Q: The target is a toxin-antitoxin system YwqK family antitoxin from Flavobacteriales: MKRLILSLLVVTGASAHAQSNFDKQLPEKPVYTADLVDSTYGITLYEPLNMALAGDSVRMVNGYAAQNWIEDYYEDGALLHKGYYIDGQLKVYKNYYPDGTVERNFVNVDGYRSKVTLYYPNGNIKSQVTYSEGAALVWTDYFMNGNIEYYEEYNKNLMWHIAKRSYYESGQAQSLFELTDKKKLNYTQNDFYSTGKKKMAGTLRYDKDAYDYFKTGKWLYFSEGGSPIKEEEYQDGKLLKTNKL

The starting minibinder is: GRAEARARRIQATFQLTMGVLSERLAQLLKDYFAVVGSGELTPEKKRAFVQEYNKIMINMRRAAREYRKEMET

The two are predicted to dock like this:
């Protein structure tokens, strides 16, 4: 399908989107039970309807694109979903676990940004994502124990990273990619074994003309036992020298 | 079973999202090469194309990360 036709279908909302994958994911007579809830991902049923999350599906009600507040319920009558719709597209909403606790909350921050918060069944935050101009500008994932699992942030123009970080479930760092100089666009990369010992360390620079990151300086590599095993020297992404230790 | 039906729904959502993003990427690249071929590429236009490319790639990485978590369970 051509992008213009797809964009027009999303904007106009109506019967062309009756063929969307969202409608095909629903049973003909939807009966929502606790089985809807994925233990890892929660309730993903509504995500194709949200254009801020790259969704292009349209919800239909009695042959017309959904408008205003819509509530869906589990078979036992507990609230599953409450969302605000414009032309079949989901704009703001909450989903709920069968016990009535919030599973996710999607809100508008302002006219250009939105934010989703996902929760584990124990009430701990599972994920937070801020969307800007249809892309994930900032996101943080958490383990069930509350420790940070993953962090990624771009600059406001979506051109380069501010940070990209991952962590072991213990809370120890796994990989840290971080802006260290905003003017020069210099970065550090630091990777660690699950023991906390250093695995790799180096530096990079973002090249605005190439729109890409290039390794610079010394790159140091370590064995799991902590011994240095290699170093590399880079200039503008080009490997100049390797010294095995 | 129910675990398999759940996995199929998540995979279908992922495939839908990636399909939409792939179509947007293909169209963006087509538009970019048309501008380059006409000799009308400016630094400002190149920056705008890179910005749109980055939006698509960010969302593809998020979708791929969601899919990897599902496959790990």

A: Every structure and outcome here is a computed prediction, with nothing measured in a lab.

Q: If I introduce Val50Asp and Asn54Ile into the binder, does predicted binding go down?

A: Yes, it is predicted to drop. In the binder's second helix, Val50 rests against target Met159 and Tyr211, and Asn54 hydrogen-bonds to the backbone of target Leu158. The variant cannot be placed reliably, but aspartate probably suits that hydrophobic patch poorly, and isoleucine's side chain cannot hydrogen-bond. The start remains the template, the best design so far.

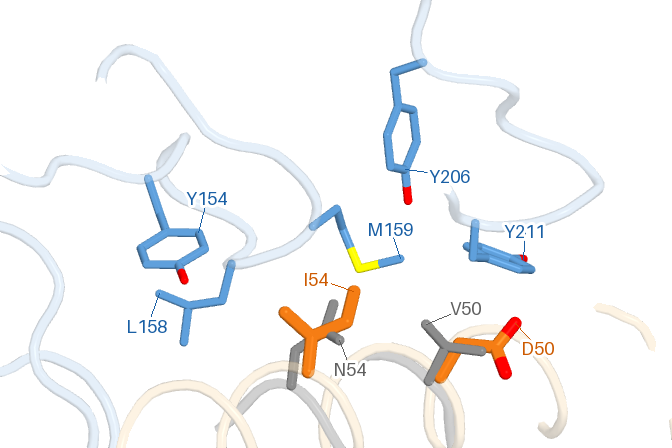
Val50Asp and Asn54Ile are overlaid on the template's pose near target Leu158, Met159 and Tyr211, with old side chains gray, new ones orange and target residues blue. Only one of the repeated predictions is pictured each time, with dashes for its possible hydrogen bonds; the text follows the consensus of the predictions, so the two can differ.

Q: Might the Gln27Glu and Asn59Leu variant be expected to bind more poorly?

A: Yes, poorer binding is expected. Binder Gln27, in the first helix, has no steady contact, whereas Asn59 bonds to the backbone of target Gly134 and touches target Ala135. Losing that bond is a plausible cause, though the new pose is uncertain.

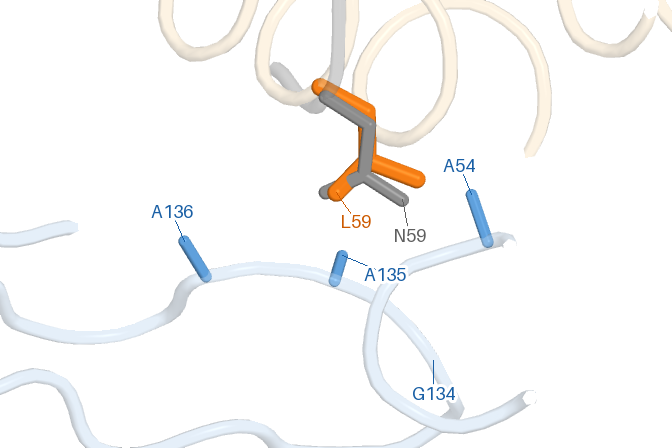
Asn59Leu is overlaid on the template's pose beside target Gly134, Ala135 and Ala136.

Q: Are Asn59Val and Arg62Trp likely to strengthen binding?

A: No, they probably weaken it, and the prediction settles on no clear pose. Valine also lacks the amide that bonds to target Gly134. Binder Arg62 lies against target Trp139, where a rigid ring may fit less well than a flexible, positive side chain.

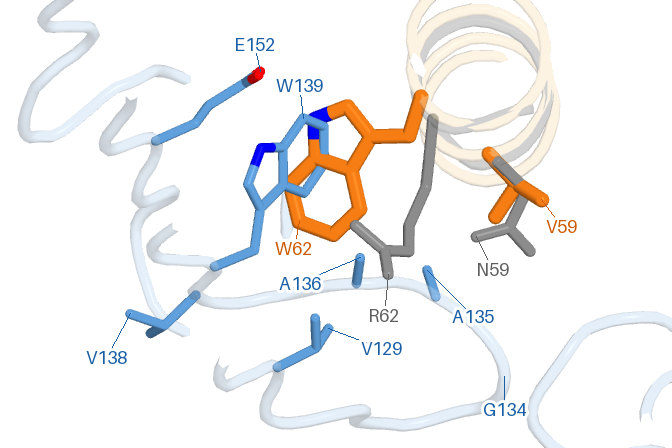
Asn59Val and Arg62Trp are overlaid on the template's pose near target Gly134 and Trp139.

Q: Do Asn54Leu and Glu70Tyr leave predicted binding intact?

A: No, they are predicted to impair it. Leucine cannot keep binder Asn54's bond to target Leu158. Near the binder's end, Glu70 touches target Tyr41 and bonds to it through its own backbone. Without a dependable pose, the new tyrosine's role is unclear.

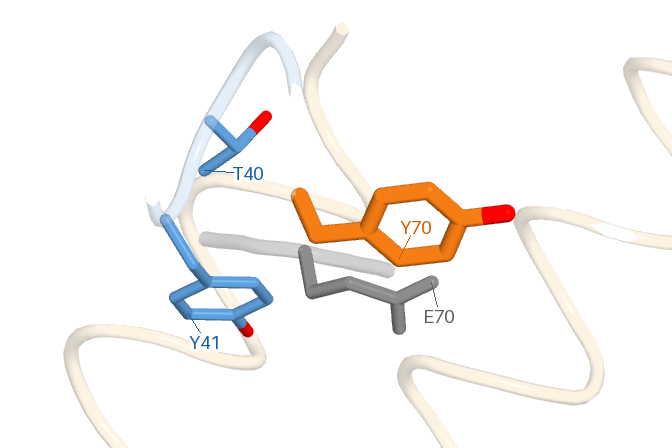
Glu70Tyr is shown with target Thr40 and Tyr41.

Q: Which direction does modelled binding move with Ile10Lys and Lys46Trp?

A: Downward, in the model. Binder Ile10 sits against target Asp38 and Tyr41, and binder Lys46 against target Tyr211. The new contacts are unresolved, but a charge at the first site or a bulky ring at the second could disturb that packing.

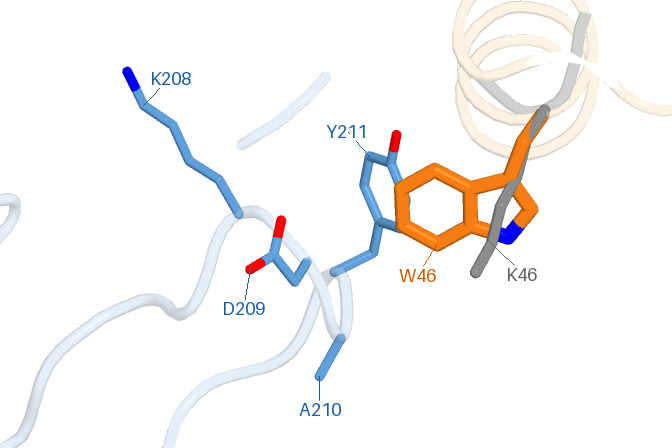
Lys46Trp is overlaid on the template's pose near target Ala210 and Tyr211.

Q: Is the Leu16Pro and Thr17Glu variant predicted to enhance binding?

A: No, it reduces predicted binding. Binder Leu16 only grazes target Pro48 and Asp56, as binder Thr17 does target Ala54. No trustworthy pose emerges. Proline lacks the backbone hydrogen a helix needs, so it may distort the first helix.

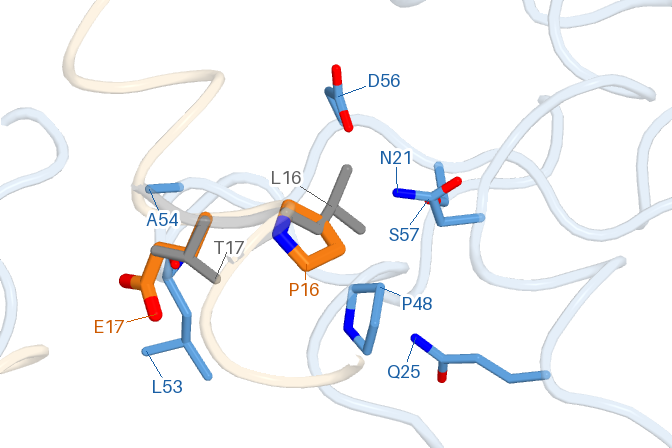
Leu16Pro and Thr17Glu are overlaid on the template's pose near target Pro48, Ala54 and Asp56.

Q: So if I introduce Arg9Asn and Thr13Met, does computed binding go down?

A: Yes, computed binding drops. Binder Arg9 brushes target Leu36, and binder Thr13 rests on target Pro48. Methionine might be too long for that spot, but the variant's placement is too uncertain to tell.

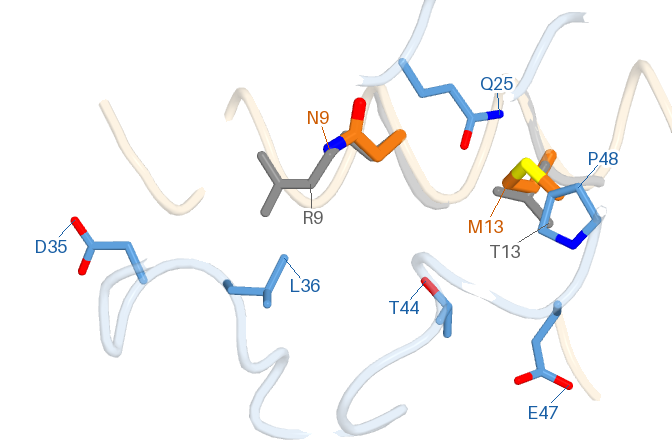
Arg9Asn and Thr13Met are overlaid on the template's pose near target Leu36 and Pro48.

Q: Might Asn54Phe with Asn59His be expected to bind more poorly?

A: Yes, weaker binding is expected. Both binder asparagines bond to the target's backbone, at Leu158 and Gly134 respectively. The new arrangement is unresolved, but larger rings probably struggle to reproduce the geometry of those small amides.

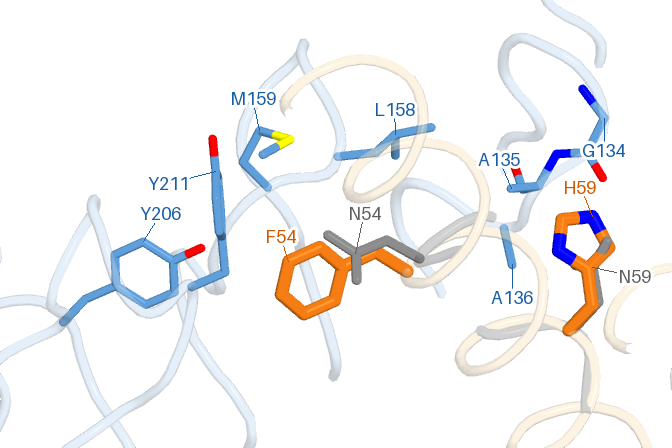
Asn54Phe and Asn59His are overlaid on the template's pose near target Gly134 and Leu158.

Q: Are Arg65Ile and Tyr67Met likely to strengthen binding?

A: No, they are predicted to weaken it. Binder Arg65 forms salt bridges with target Asp141 and Glu149 and leans on target Tyr150, while binder Tyr67 hardly reaches target Tyr41. The variant has no reliable pose, but removing a positive charge from that acidic patch is the likelier cost.

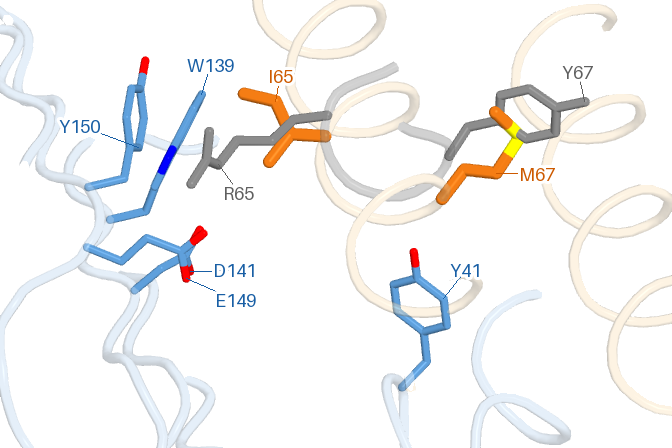
Arg65Ile and Tyr67Met are overlaid on the template's pose near target Tyr41, Asp141 and Glu149.

Q: Do Phe33Asp and Arg47Glu leave predicted binding intact?

A: Yes, and the predicted improvement is large, so this becomes the template. Binder Phe33 has no steady contact, and Asp33 only skims target Lys2. Binder Arg47 grazes target Asn157, Met159 and Tyr211, and Glu47 just the last two.

Such light contacts do not explain the gain, but the binder also repositions. Its Ala5 meets target Tyr41 and its Arg24 bonds to the backbone of target Ala54. Its Arg6 leaves target Asp38 and approaches the like-charged target Lys126, and its Lys55 loses a salt bridge to target Glu133. The benefit may come from the overall seating.

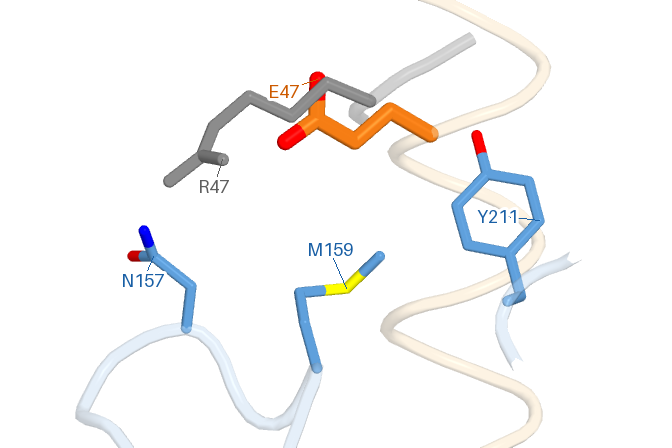
Arg47Glu is shown with target Asn157, Met159 and Tyr211.

Q: Which direction does predicted binding move with Ser22Val and Phe49Tyr?

A: Sharply downward, by prediction. Neither original residue has a steady contact, nor does Tyr49, while Val22 meets target Thr12. The binder shifts and loses its Ala5 and Arg24 contacts. Those it gains, including Ile10 against target Tyr41, apparently fail to compensate.

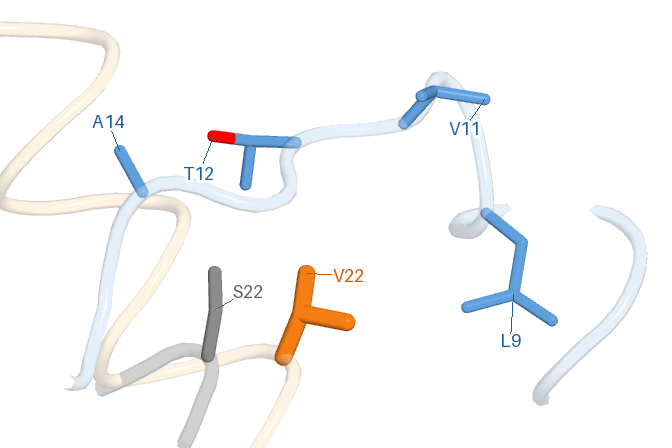
Ser22Val is shown with target Leu9 and Thr12.

Q: Does the Leu25Ile and Leu29Thr variant enhance modelled binding?

A: No, modelled binding is about the same, so the template stays. Both binder leucines lie against target Leu9. In the shifted pose, Ile25 only brushes target Thr12, and Thr29 has no steady partner. Packing against the target's N-terminal stretch therefore seems to contribute little.

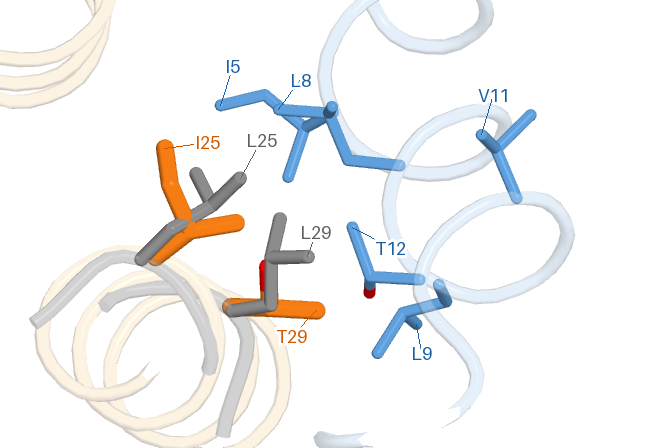
Leu25Ile and Leu29Thr are shown with target Ile5, Leu9 and Thr12.

Q: If I introduce Gln15Arg and Asn59Ser, does predicted binding go down?

A: Yes, a steep drop is predicted. Binder position 15 merely trades a faint contact with target Ser15 for one with target Ala18. The template's Asn59 bonds to the backbones of target Gly134 and Ala136, whereas Ser59 makes no steady contact, and the pose shifts. Serine is polar but probably too short.

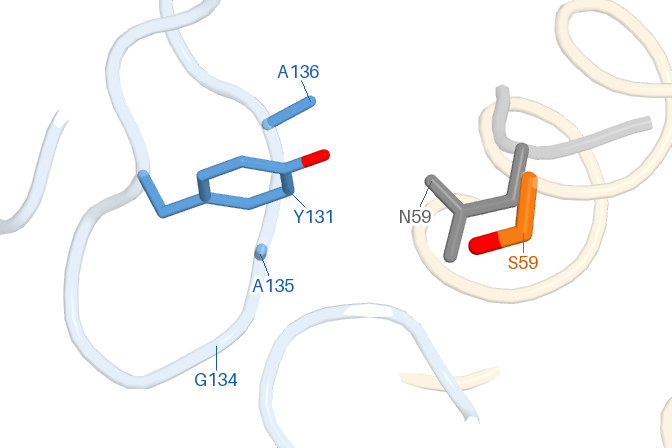
Asn59Ser is shown with target Gly134, Ala135 and Ala136.

Q: Might the Arg9Met and Glu23Phe variant be expected to bind more poorly?

A: No, similar binding is expected, and neither substitution is kept. Binder Met9 retains Arg9's contact with target Thr44 but loses the packing and backbone bond at target Ile43. Binder Glu23 grazes target Ala16, while Phe23 lies against target Pro27 and Lys29. Gains and losses may cancel.

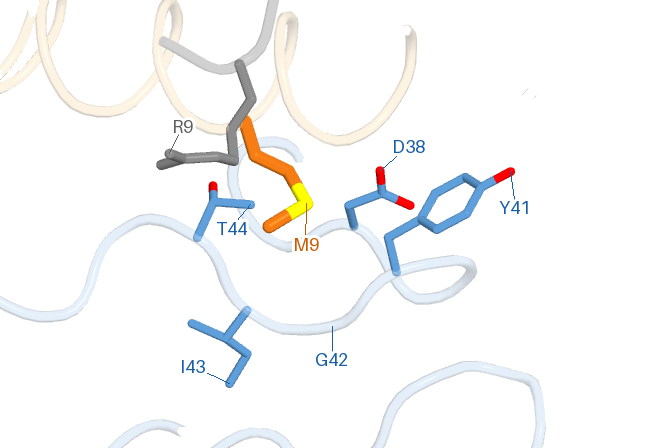
Arg9Met is shown with target Ile43 and Thr44.

Q: Are Arg24Leu and Val50Glu likely to strengthen binding?

A: No, they are predicted to weaken it greatly, leaving no dependable pose. Leucine cannot make binder Arg24's bond to target Ala54. Glutamate, like aspartate earlier, brings a charge to target Met159 and Tyr211. Either change could be responsible.

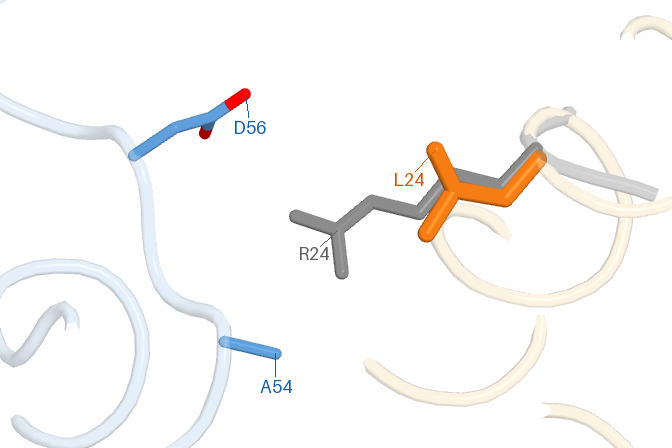
Arg24Leu is overlaid on the template's pose near target Ala54 and Asp56.

Q: Do Arg2Tyr and Glu47Lys leave computed binding intact?

A: Yes, and computed binding improves, so both enter the template. Binder Arg2 only brushes target Pro98. Tyr2 nestles among target Tyr41, Tyr74 and Pro98, and its backbone bonds to that Tyr41. Binder Ala5, Arg9 and Ala12 also gain contacts with target Asp38, Val37 and Leu45, respectively. Binder Lys47 grazes target Met159 and Tyr211 just as Glu47 does, so aromatic packing is the likelier explanation, though it is not isolated.

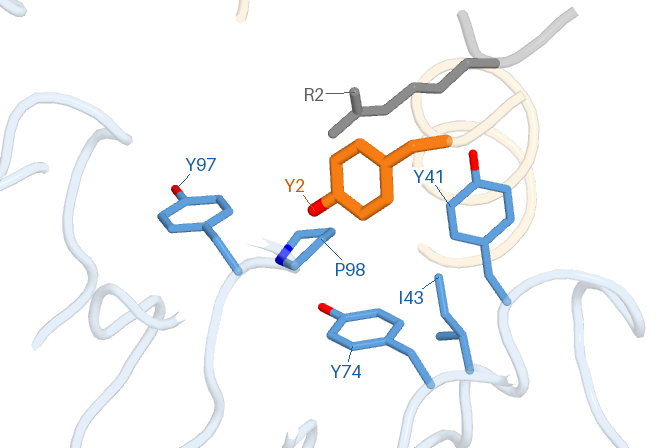
Arg2Tyr is shown with target Tyr41, Tyr74 and Pro98.

Q: Which direction does modelled binding move with Lys46Tyr and Asn59Leu?

A: Far downward, in the model, with the placement unresolved. Leucine cannot supply binder Asn59's bonds to target Gly134 and Ala136, consistent with the other losses at this position. Replacing binder Lys46 with a ring beside target Tyr211 may also cost something.

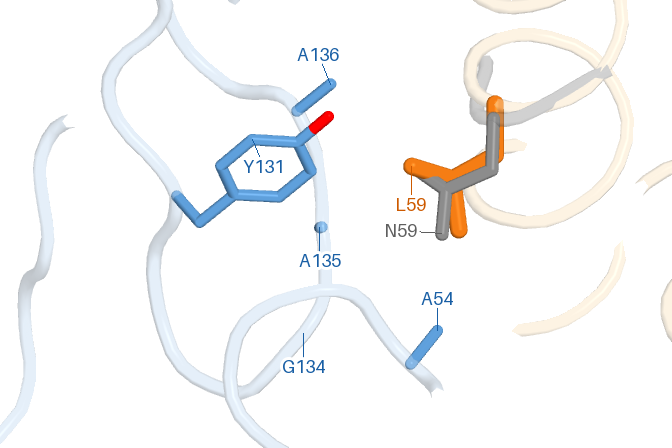
Asn59Leu is overlaid on the template's pose near target Tyr131, Gly134 and Ala136.

Q: Does the Lys47Arg and Arg65Lys variant enhance predicted binding?

A: No, it greatly reduces predicted binding, although both charges are conserved. Binder Lys65 keeps Arg65's contacts with target Trp139, Tyr150 and Glu149 but loses target Asp141. Arginine's broad tip may be better at bridging both acids. Binder Arg47 adds a light touch on target Asn157, and the pose shifts, taking binder Tyr2 away from target Tyr41 and Tyr74. Binder Arg6 and Ile10 return to target Asp38, hinting that Arg47 may favor the starting arrangement.

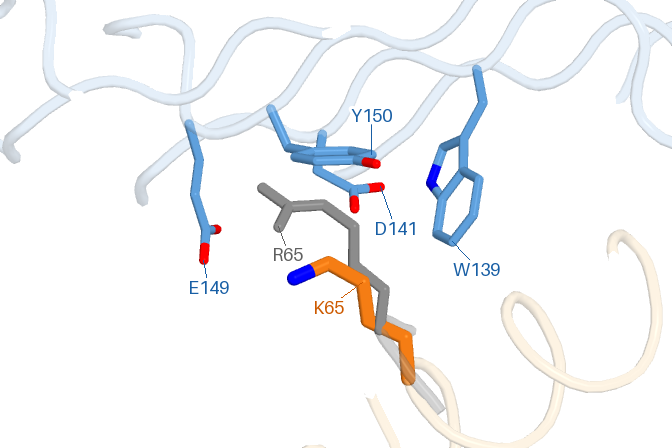
Arg65Lys is shown with target Trp139, Asp141, Glu149 and Tyr150.

Q: Which design comes out best overall?

A: The template carrying Arg2Tyr, Phe33Asp and Arg47Lys relative to the start. It is predicted to bind far better than the start, with a confidently modelled interface. Its sequence is: GYAEARARRIQATFQLTMGVLSERLAQLLKDYDAVVGSGELTPEKKKAFVQEYNKIMINMRRAAREYRKEMET

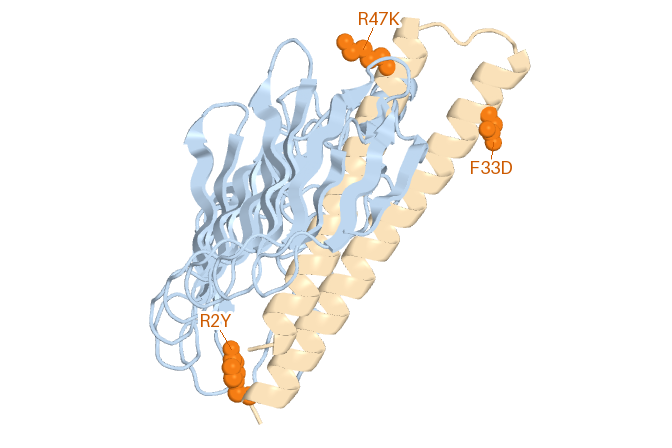
The final complex shows the target in pale blue and the binder in pale orange, with side chains that differ from the start as orange spheres.

Q: What does this target want from a binder?

A: Substitutions come in pairs here, so individual roles are inferred. On the binder's second helix, the predictions favor a hydrophobic Val50 against target Met159 and Tyr211, asparagines at 54 and 59 that bond to target loop backbones, and Arg65 spanning target Asp141 and Glu149. Binder Arg61, Arg62 and Lys69 also pair with acids on the target's strands. On the first helix, they favor an aromatic residue at 2 among target Tyr41, Tyr74 and Pro98, and Arg24 reaching the backbone of target Ala54. Binder Asp33 and either lysine or glutamate at 47 accompany the better poses, while binder positions 23, 25 and 29 appear tolerant.

The predictions disfavor acids at binder position 50, rings at 46 or 62, proline within the first helix, and every tested replacement of Asn54, Asn59 or Arg65, even those that preserve polarity or charge.